# Mutational analysis of a minibinder against Thioclava cytochrome c

The site considered here, on cytochrome c from Thioclava, poses a problem of mixed chemistry. Its helices present glycines and alanines, which offer little side chain to grip, among flexible lysines, glutamines and acidic residues. A binder must cover shallow, nonpolar ground while accommodating the charges around it.

Target sequence: MRKPLLALTLTLAATASFAQSPKDAVDARQGYFDLLGAQMAVLAPMAQGKTEFDAAKAQTAADNIAALAKVDIRPLFVEGTSVDDMMETHAKSEIWSNMDLFGQKLDGLHQAAAEMPAAAGSLDTLQPAVGKLGGACKSCHDEFRAK

Starting minibinder: QSLLEQAREIEPTSDNLERMMDIYTEIMTAAKAELEASGFSEEALAEFAEIEAAASPFNNFFLNFVFSDRDSSEEKLEQLKSKLVAFAETADER

In silico complex, binder last:
């Protein structure tokens, strides 16, 4: 009786090819949000009147935000990577029990981010666009981010 | 439904922050369109300046709120709605 050794090896190779470690997924989404935060650190003070408005710097940050929003980050929220499972994240377990709401929050963030490039040309358009993006961030964090 | 009615009826929650800013933006867009349609008349310029002055308290409070590290508080969200309503009332009177 010969068992098909090939079926076992194919299954193992397939899982190894597509497996992403939970730590790598957490590191990747944290890096994504760090990049986004770096752009907001340019724009938020301008919108608040804490730094002088600079149209060229605002346009660069806005374009970077819109580019980042094109990345689908949902695959980086691997099950078992909540604050209940590990120390390195602030992601609440509610993300996985309420994926429809989490997806709606990410869609809101995506829409606000996509509006940024058109708004960067003047302070009077930048302020409400930064406000909406900040509001989308806060709305998602209030539901899904642990302190 | 008018923008003033929308401002009065909105629930003051963090889920509605983007919608509050949308109401603000629609009011300002309408005010700018009225100014342009007037041909920048002296009367329309004065009315627009009043609307801008009323907008500033809402916009400043909103931006400080959304970039605060503090958790959302019901008191601050109610203050934000109150400032939006006050702005919308000023714009509606014009």
């Amino acid at each position: 009786m010969r068992k098909p050794l090939l079926a076992l090896t194919l299954t193992l190779a397939a899982t190894a090819s597509f497996a992403q470690s939970p730590k790598d997924a957490v590191d990747a989404r944290q890096g994504y949000f760090d990049l986004l935060g770096a752009q907001m650190a340019v724009l938020a003070p301008m919108a608040q009147g804490k730094t002088e408005f600079d149209a060229a710097k605002a346009q660069t940050a806005a374009d970077n935000i819109a580019a980042l929003a094109k990345v689908d980050i949902r695959p980086l929220f691997v099950e078992g990577t909540s604050v209940d499972d590990m120390m390195e994240t602030h992601a609440k377990s509610e993300i996985w029990s309420n994926m429809d709401l989490f997806g709606q929050k990410l869609d809101g963030l995506h829409q606000a981010a996509a509006e940024m490039p058109a708004a960067a040309g003047s302070l009077d358009t930048l302020q409400p666009a930064v406000g909406k993006l900040g509001g989308a961030c806060k709305s998602c964090h209030d539901e899904f981010r642990a302190k | 439904q008018s923008l003033l009615e929308q401002a009065r009826e909105i629930e003051p929650t963090s889920d509605n922050l983007e919608r509050m800013m949308d109401i603000y933006t629609e009011i300002m867009t309408a005010a700018k369109a009225e100014l342009e349609a007037s041909g920048f008349s002296e009367e329309a310029l004065a009315e627009f300046a009043e609307i801008e002055a009323a907008a500033s308290p809402f916009n400043n409070f909103f931006l400080n709120f959304v970039f605060s590290d503090r958790d959302s508080s019901e008191e601050k969200l109610e203050q934000l709605k109150s400032k939006l309503v006050a702005f919308a009332e000023t714009a509606d009177e014009r």

Every structure and outcome described here is computed, not measured. Each candidate carries mutations in the binder and is compared with the parent sequence, the best design up to that point.

## The binder's third helix and the target's K132

The first candidate, A46E, replaces a third-helix alanine that has no steady contact with the target. The variant shows better predicted binding and becomes the parent sequence. The glutamate makes no steady contact either; elsewhere, binder M21 gains contact with target G131, and binder D15 loses a hydrogen bond to target S139. These changes do not clearly explain the gain.

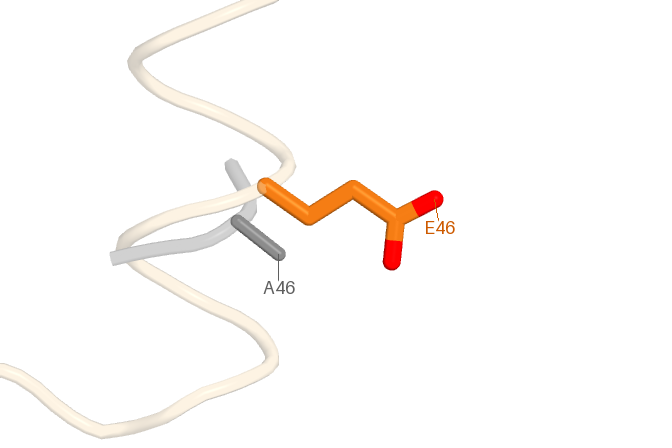
A46E, with no target residue near enough to draw; close-ups show the old side chain in gray, the new in orange and the target in blue. Each close-up shows one of several predicted models, with close polar atoms joined by dashes; the text counts only contacts that most of the models share.

F67Y/D69G alters a phenylalanine lying against target M40, A44, V130 and G134, and a loop aspartate that grazes target K147. The modelled interface is plausibly less stable. Tyrosine keeps the packing and adds hydrogen bonds to the backbone of target V130 and G134, while glycine only brushes target K138. Burying a hydroxyl may cost more than it returns, or glycine may loosen the loop; the two cannot be separated.

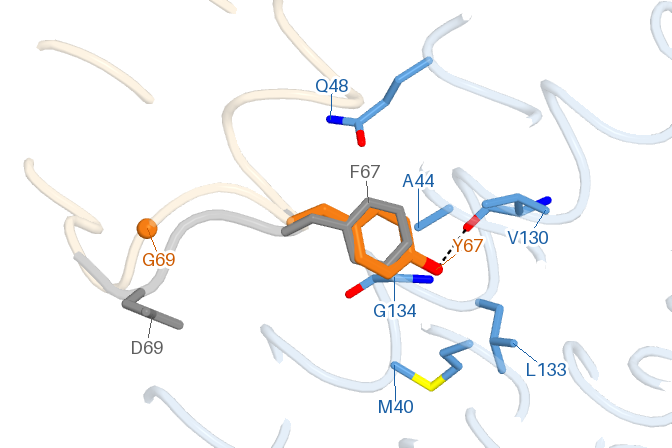
F67Y/D69G, with target M40, A44, V130 and G134.

D22E lengthens a second-helix aspartate that rests on target K132 and forms a salt bridge with it. So edited, the binder is expected to bind less strongly. Both interactions survive, and binder D15 regains its bond to target S139, so the contacts leave the decline unexplained. The more flexible glutamate may pay more entropy for the same pairing.

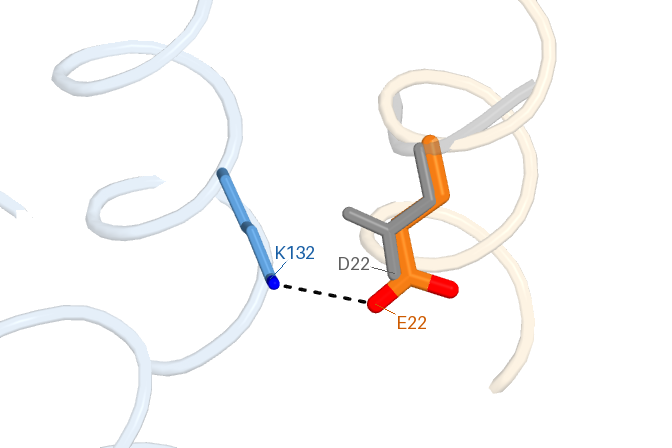
D22E, with target K132.

## Around the target's Q48 and K138

N64T replaces a third-helix asparagine that hydrogen-bonds to target Q48. In the prediction, this variant may well bind far less tightly than the parent sequence. Threonine scarcely reaches Q48, the pose shifts, and binder Y24 and L63 lose contact with target P128 and V130, respectively. The asparagine's amide probably helps hold the helix in register.

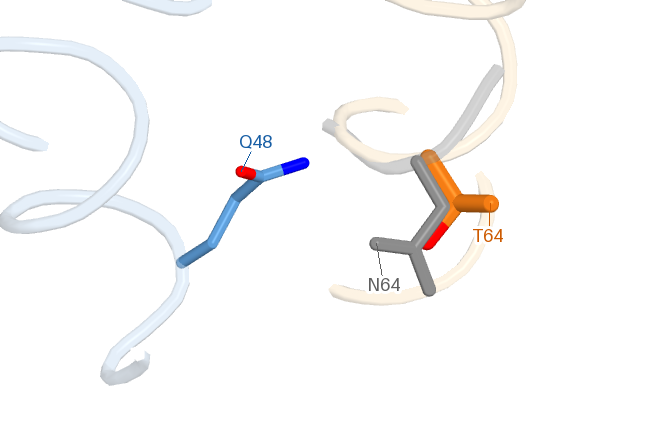
N64T, with target Q48.

F65R changes the neighboring phenylalanine, which lies along target K138. The variant shows much poorer predicted binding, and no reliable bound arrangement emerges. An aromatic ring suits the hydrocarbon stem of a lysine, whereas arginine probably gives up that nonpolar fit and brings like charges together.

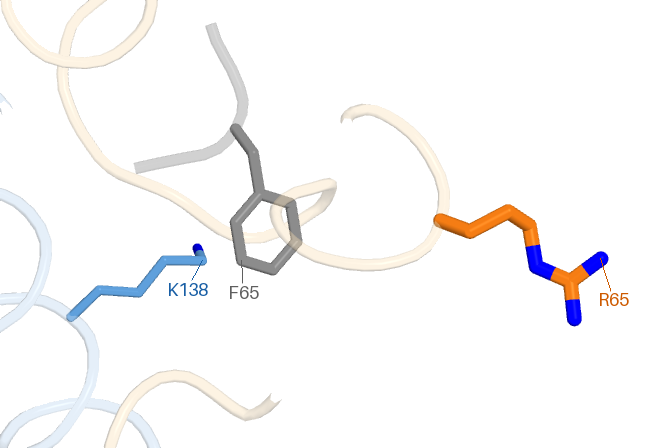
F65R laid onto the parent's pose, with target K138.

S68D replaces a serine at the end of the third helix that only skims target K138. The modelled interface is plausibly more stable, and the mutation joins A46E in the parent sequence. Aspartate hydrogen-bonds to target Q48 and forms a salt bridge with target K50. The backbones of binder F65 and D69 gain hydrogen bonds to target K138, and binder F67 meets Q48, although binder M21, L63 and V66 lose some packing. The carboxylate likely anchors this end of the helix to a polar, positive patch.

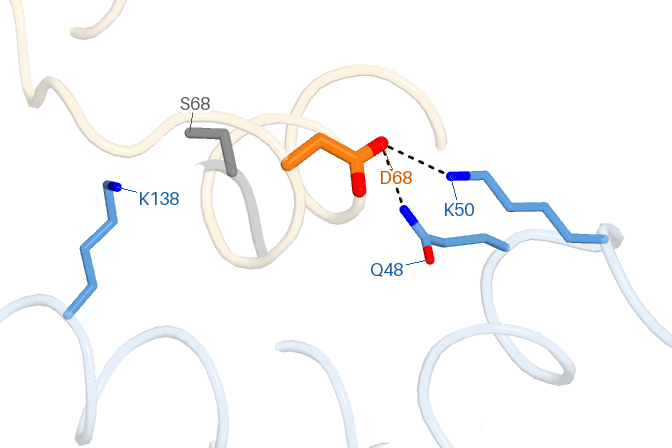
S68D, with target Q48, K50 and K138.

Y24K/D68E changes a second-helix tyrosine resting on target P128 and lengthens the aspartate that engages target Q48 and K50. With both mutations, the binder is predicted to bind far less strongly and cannot be placed with confidence. Lysine removes a ring from beside the proline, and glutamate may overreach its partners; either could be responsible.

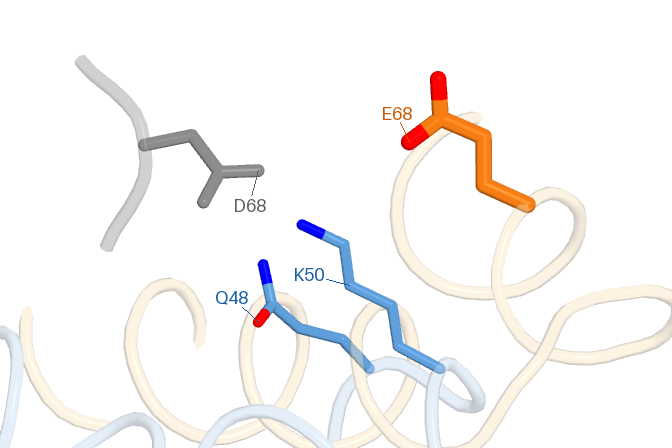
D68E from Y24K/D68E, laid onto the parent's pose, with target Q48 and K50.

## The target's glycine-rich helix and its surroundings

M21F/V66T alters a second-helix methionine touching target P128 and K132, and a third-helix valine touching target G134 and K138. As modelled, the pair may well bind much less tightly than the parent sequence, and no dependable complex forms. A rigid ring may fit poorly where methionine can bend, and threonine brings a hydroxyl into a nonpolar contact. Neither effect is isolated.

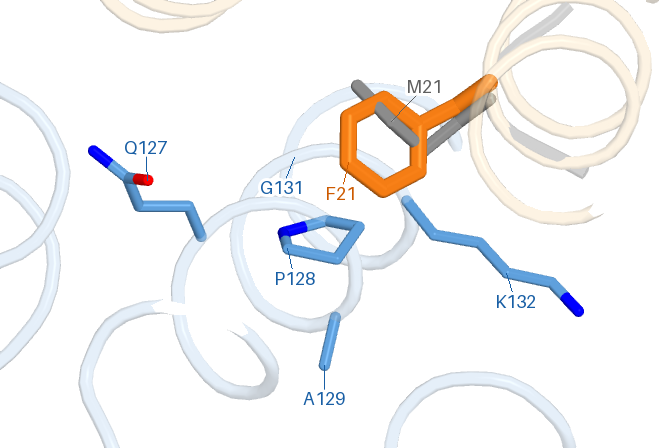
M21F from M21F/V66T, laid onto the parent's pose, with target P128, G131 and K132.

T13I replaces a loop threonine with no lasting target contact. The variant shows far poorer predicted binding, and its placement is uncertain. No direct contact accounts for this. The threonine may help shape the loop that presents binder S14 to target D142 and binder D15 to target K105.

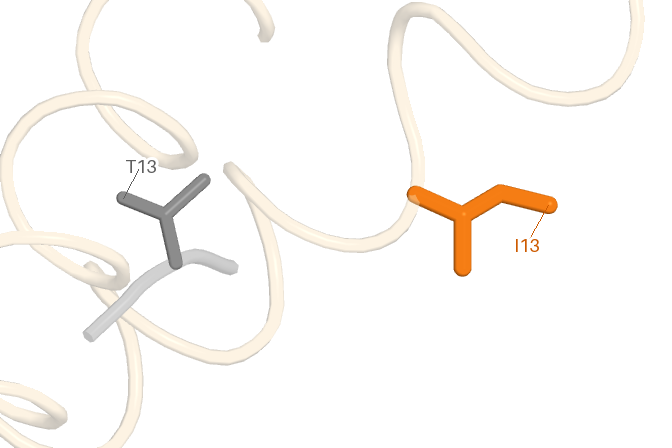
T13I laid onto the parent's pose, with no target residue near enough to draw.

K32R/V66L changes a second-helix lysine that grazes target D124, together with the valine on target G134 and K138. The computed interface is plausibly far less stable, with no well-defined docking. Since glycine has no side chain, the valine lies close to the target's backbone, where leucine may be too long. The arginine could also contribute.

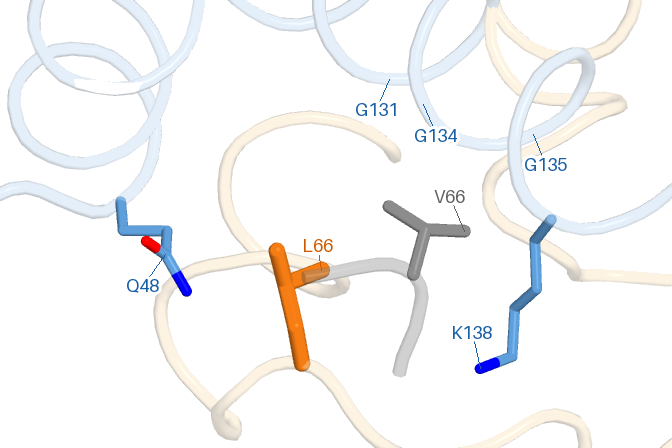
V66L from K32R/V66L, laid onto the parent's pose, with target G131, G134, G135 and K138.

F65D/V66P replaces both the phenylalanine along target K138 and the valine beside target G134 and K138. A binder so edited is expected to bind much less strongly, and the prediction settles on no trustworthy pose. Aspartate complements lysine in charge but lacks the ring's nonpolar surface, while proline may distort the helix. Their shares of the loss are unknown.

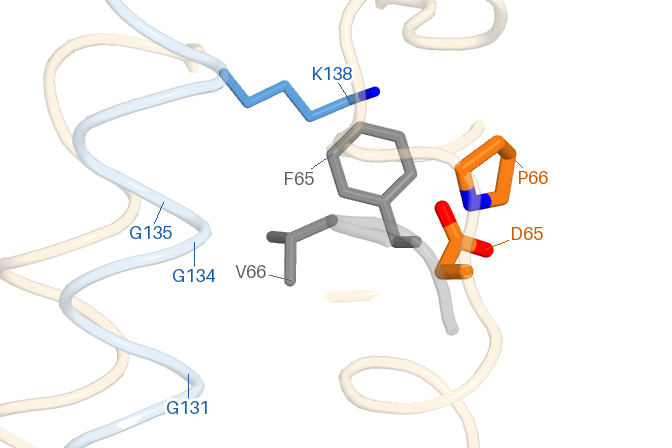
F65D/V66P laid onto the parent's pose, with target G131, G134, G135 and K138.

## Near the target's A47 and Q127

L63H replaces a third-helix leucine seated against target A47. This variant may well bind far less tightly than the parent sequence, according to a prediction that finds no secure placement. A flat, polar imidazole is probably a poor match for alanine's methyl group.

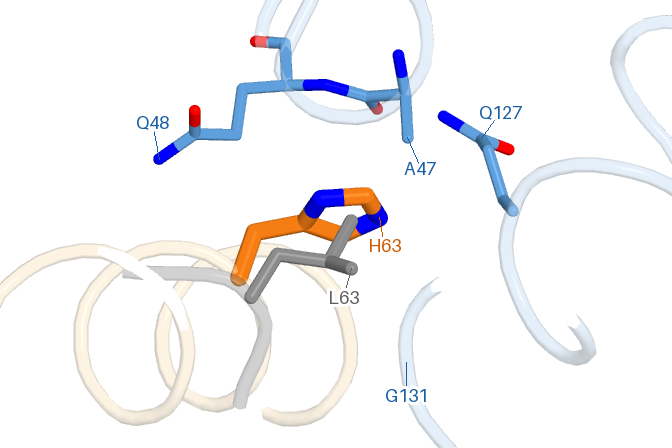
L63H laid onto the parent's pose, with target A47, Q48, Q127 and G131.

L63I exchanges the same leucine on target A47 for its isomer. The variant shows poorer predicted binding. Isoleucine touches target A47 and Q48, and binder V66 gains target G135, but binder F65 loses its backbone bond to target K138, V66 leaves K138, and binder F67 leaves Q48. Branching nearer the backbone may nudge the helix, suggesting that shape matters here as well as hydrophobicity.

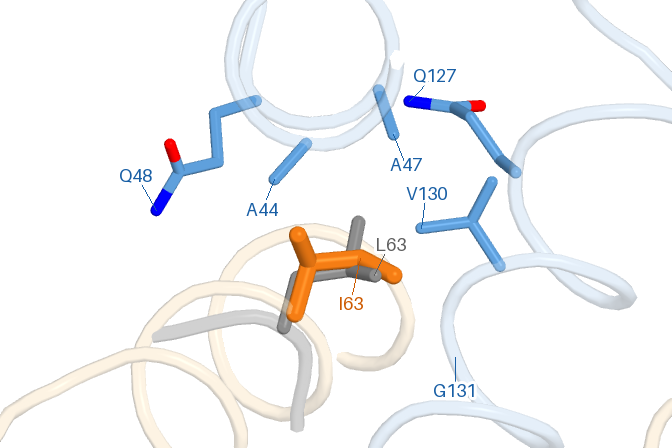
L63I, with target A44, A47, Q48 and Q127.

N59Q/D92L alters a third-helix asparagine that by now barely reaches target Q127, and a fourth-helix aspartate with no steady target contact. The modelled interface is plausibly more stable, and both mutations enter the parent sequence. Glutamine packs against Q127 and hydrogen-bonds to it, while leucine makes no steady contact. The amide's longer reach is a reasonable explanation, but an indirect contribution from D92L cannot be excluded.

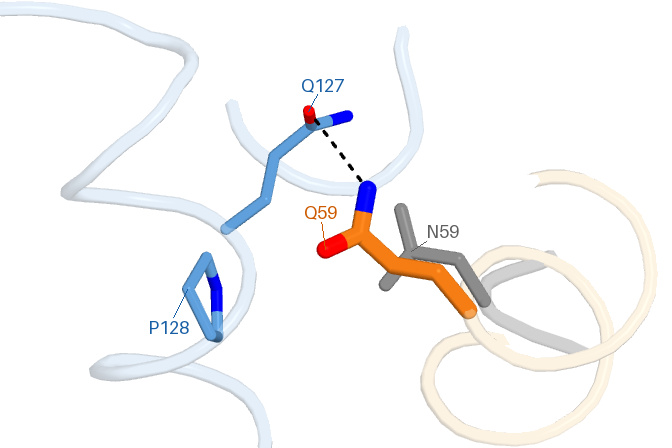
N59Q from N59Q/D92L, with target Q127 and P128.

## The binder's second helix and the surface it faces

E18G/V66L changes a second-helix glutamate lying across target G108, K132 and A136, along with the valine on target G134 and K138. The edited binder is predicted to bind far less strongly. Glycine only grazes K132; leucine keeps the valine's contacts and adds target G131, while binder D69 loses its backbone bond to K138. Lost packing and a weakened helix could explain the result. So could crowding by leucine, which appears in two much poorer candidates but is never tested alone.

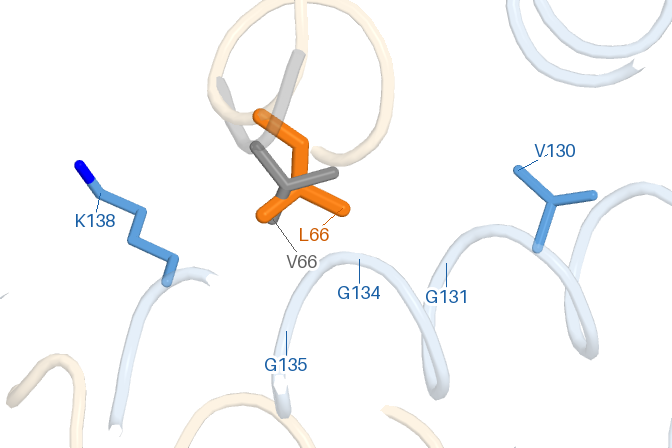
V66L from E18G/V66L, with target G131, G134, G135 and K138.

Y24F removes the hydroxyl from a tyrosine that now only brushes target P128. In the model, the variant may well bind about as tightly as the parent sequence, which is retained. Phenylalanine makes the same marginal contact, so the hydroxyl appears to contribute little.

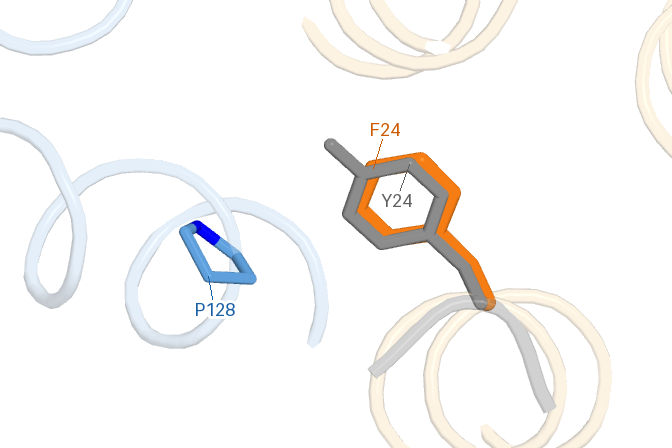
Y24F, with target P128.

D22Y replaces the aspartate salt-bridged to target K132. The variant shows poorer predicted binding. Tyrosine makes no steady contact. Farther away, binder D68 exchanges its bonds to target Q48 and K50 for a backbone bond to target K138, and binder V66 moves from K138 to target G135. Together with D22E, this suggests that the position benefits from both negative charge and a short side chain.

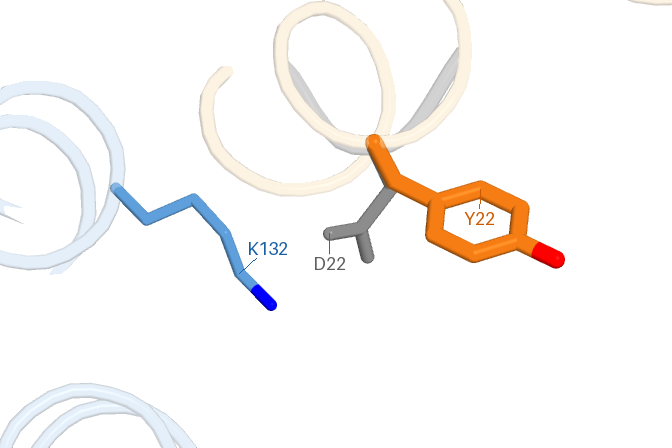
D22Y, with target K132.

## What the target asks of a binder

The best design overall carries A46E/N59Q/S68D/D92L. Its interface is modelled with confidence, and its predicted binding is far better than that of the starting design.

Final sequence: QSLLEQAREIEPTSDNLERMMDIYTEIMTAAKAELEASGFSEEALEEFAEIEAAASPFQNFFLNFVFDDRDSSEEKLEQLKSKLVAFAETALER

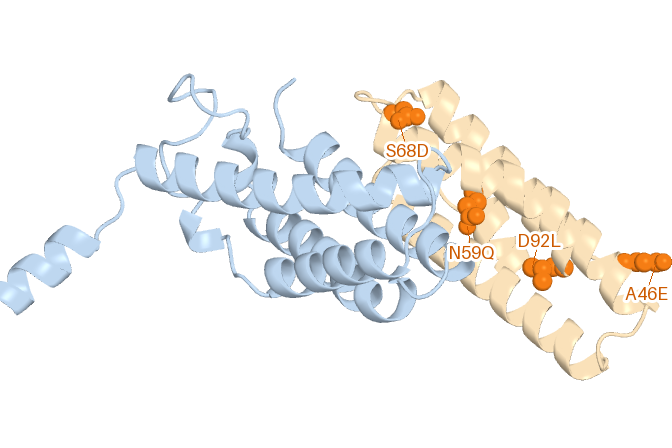
The final complex, with the target in pale blue, the binder in pale orange and side chains that differ from the start as orange spheres.

The predictions favor a closely fitted nonpolar center on the binder's third helix: leucine at 63 against target A47, phenylalanine at 65 along target K138, and phenylalanine at 67 over target M40, A44, V130 and G134. Valine at 66 suits the shallow surface at G134. The evidence for positions 66 and 67 comes only from paired mutations.

Around this center, they favor polar groups of the appropriate reach. Binder D22 and D68 pair with target K132 and K50, binder N64 bonds to target Q48, and binder Q59, introduced alongside L92, meets target Q127. Binder E18 and M21 add packing around K132, and position 24 accepts either tyrosine or phenylalanine. Away from direct contact, the models prefer glutamate to alanine at 46 and threonine to isoleucine at 13.

The predictions argue against placing charged or polar side chains in the nonpolar center, shortening the side chain that reaches Q48 from position 64, and assuming that conservative exchanges are harmless. On this surface, length and branching appear to matter alongside chemical class.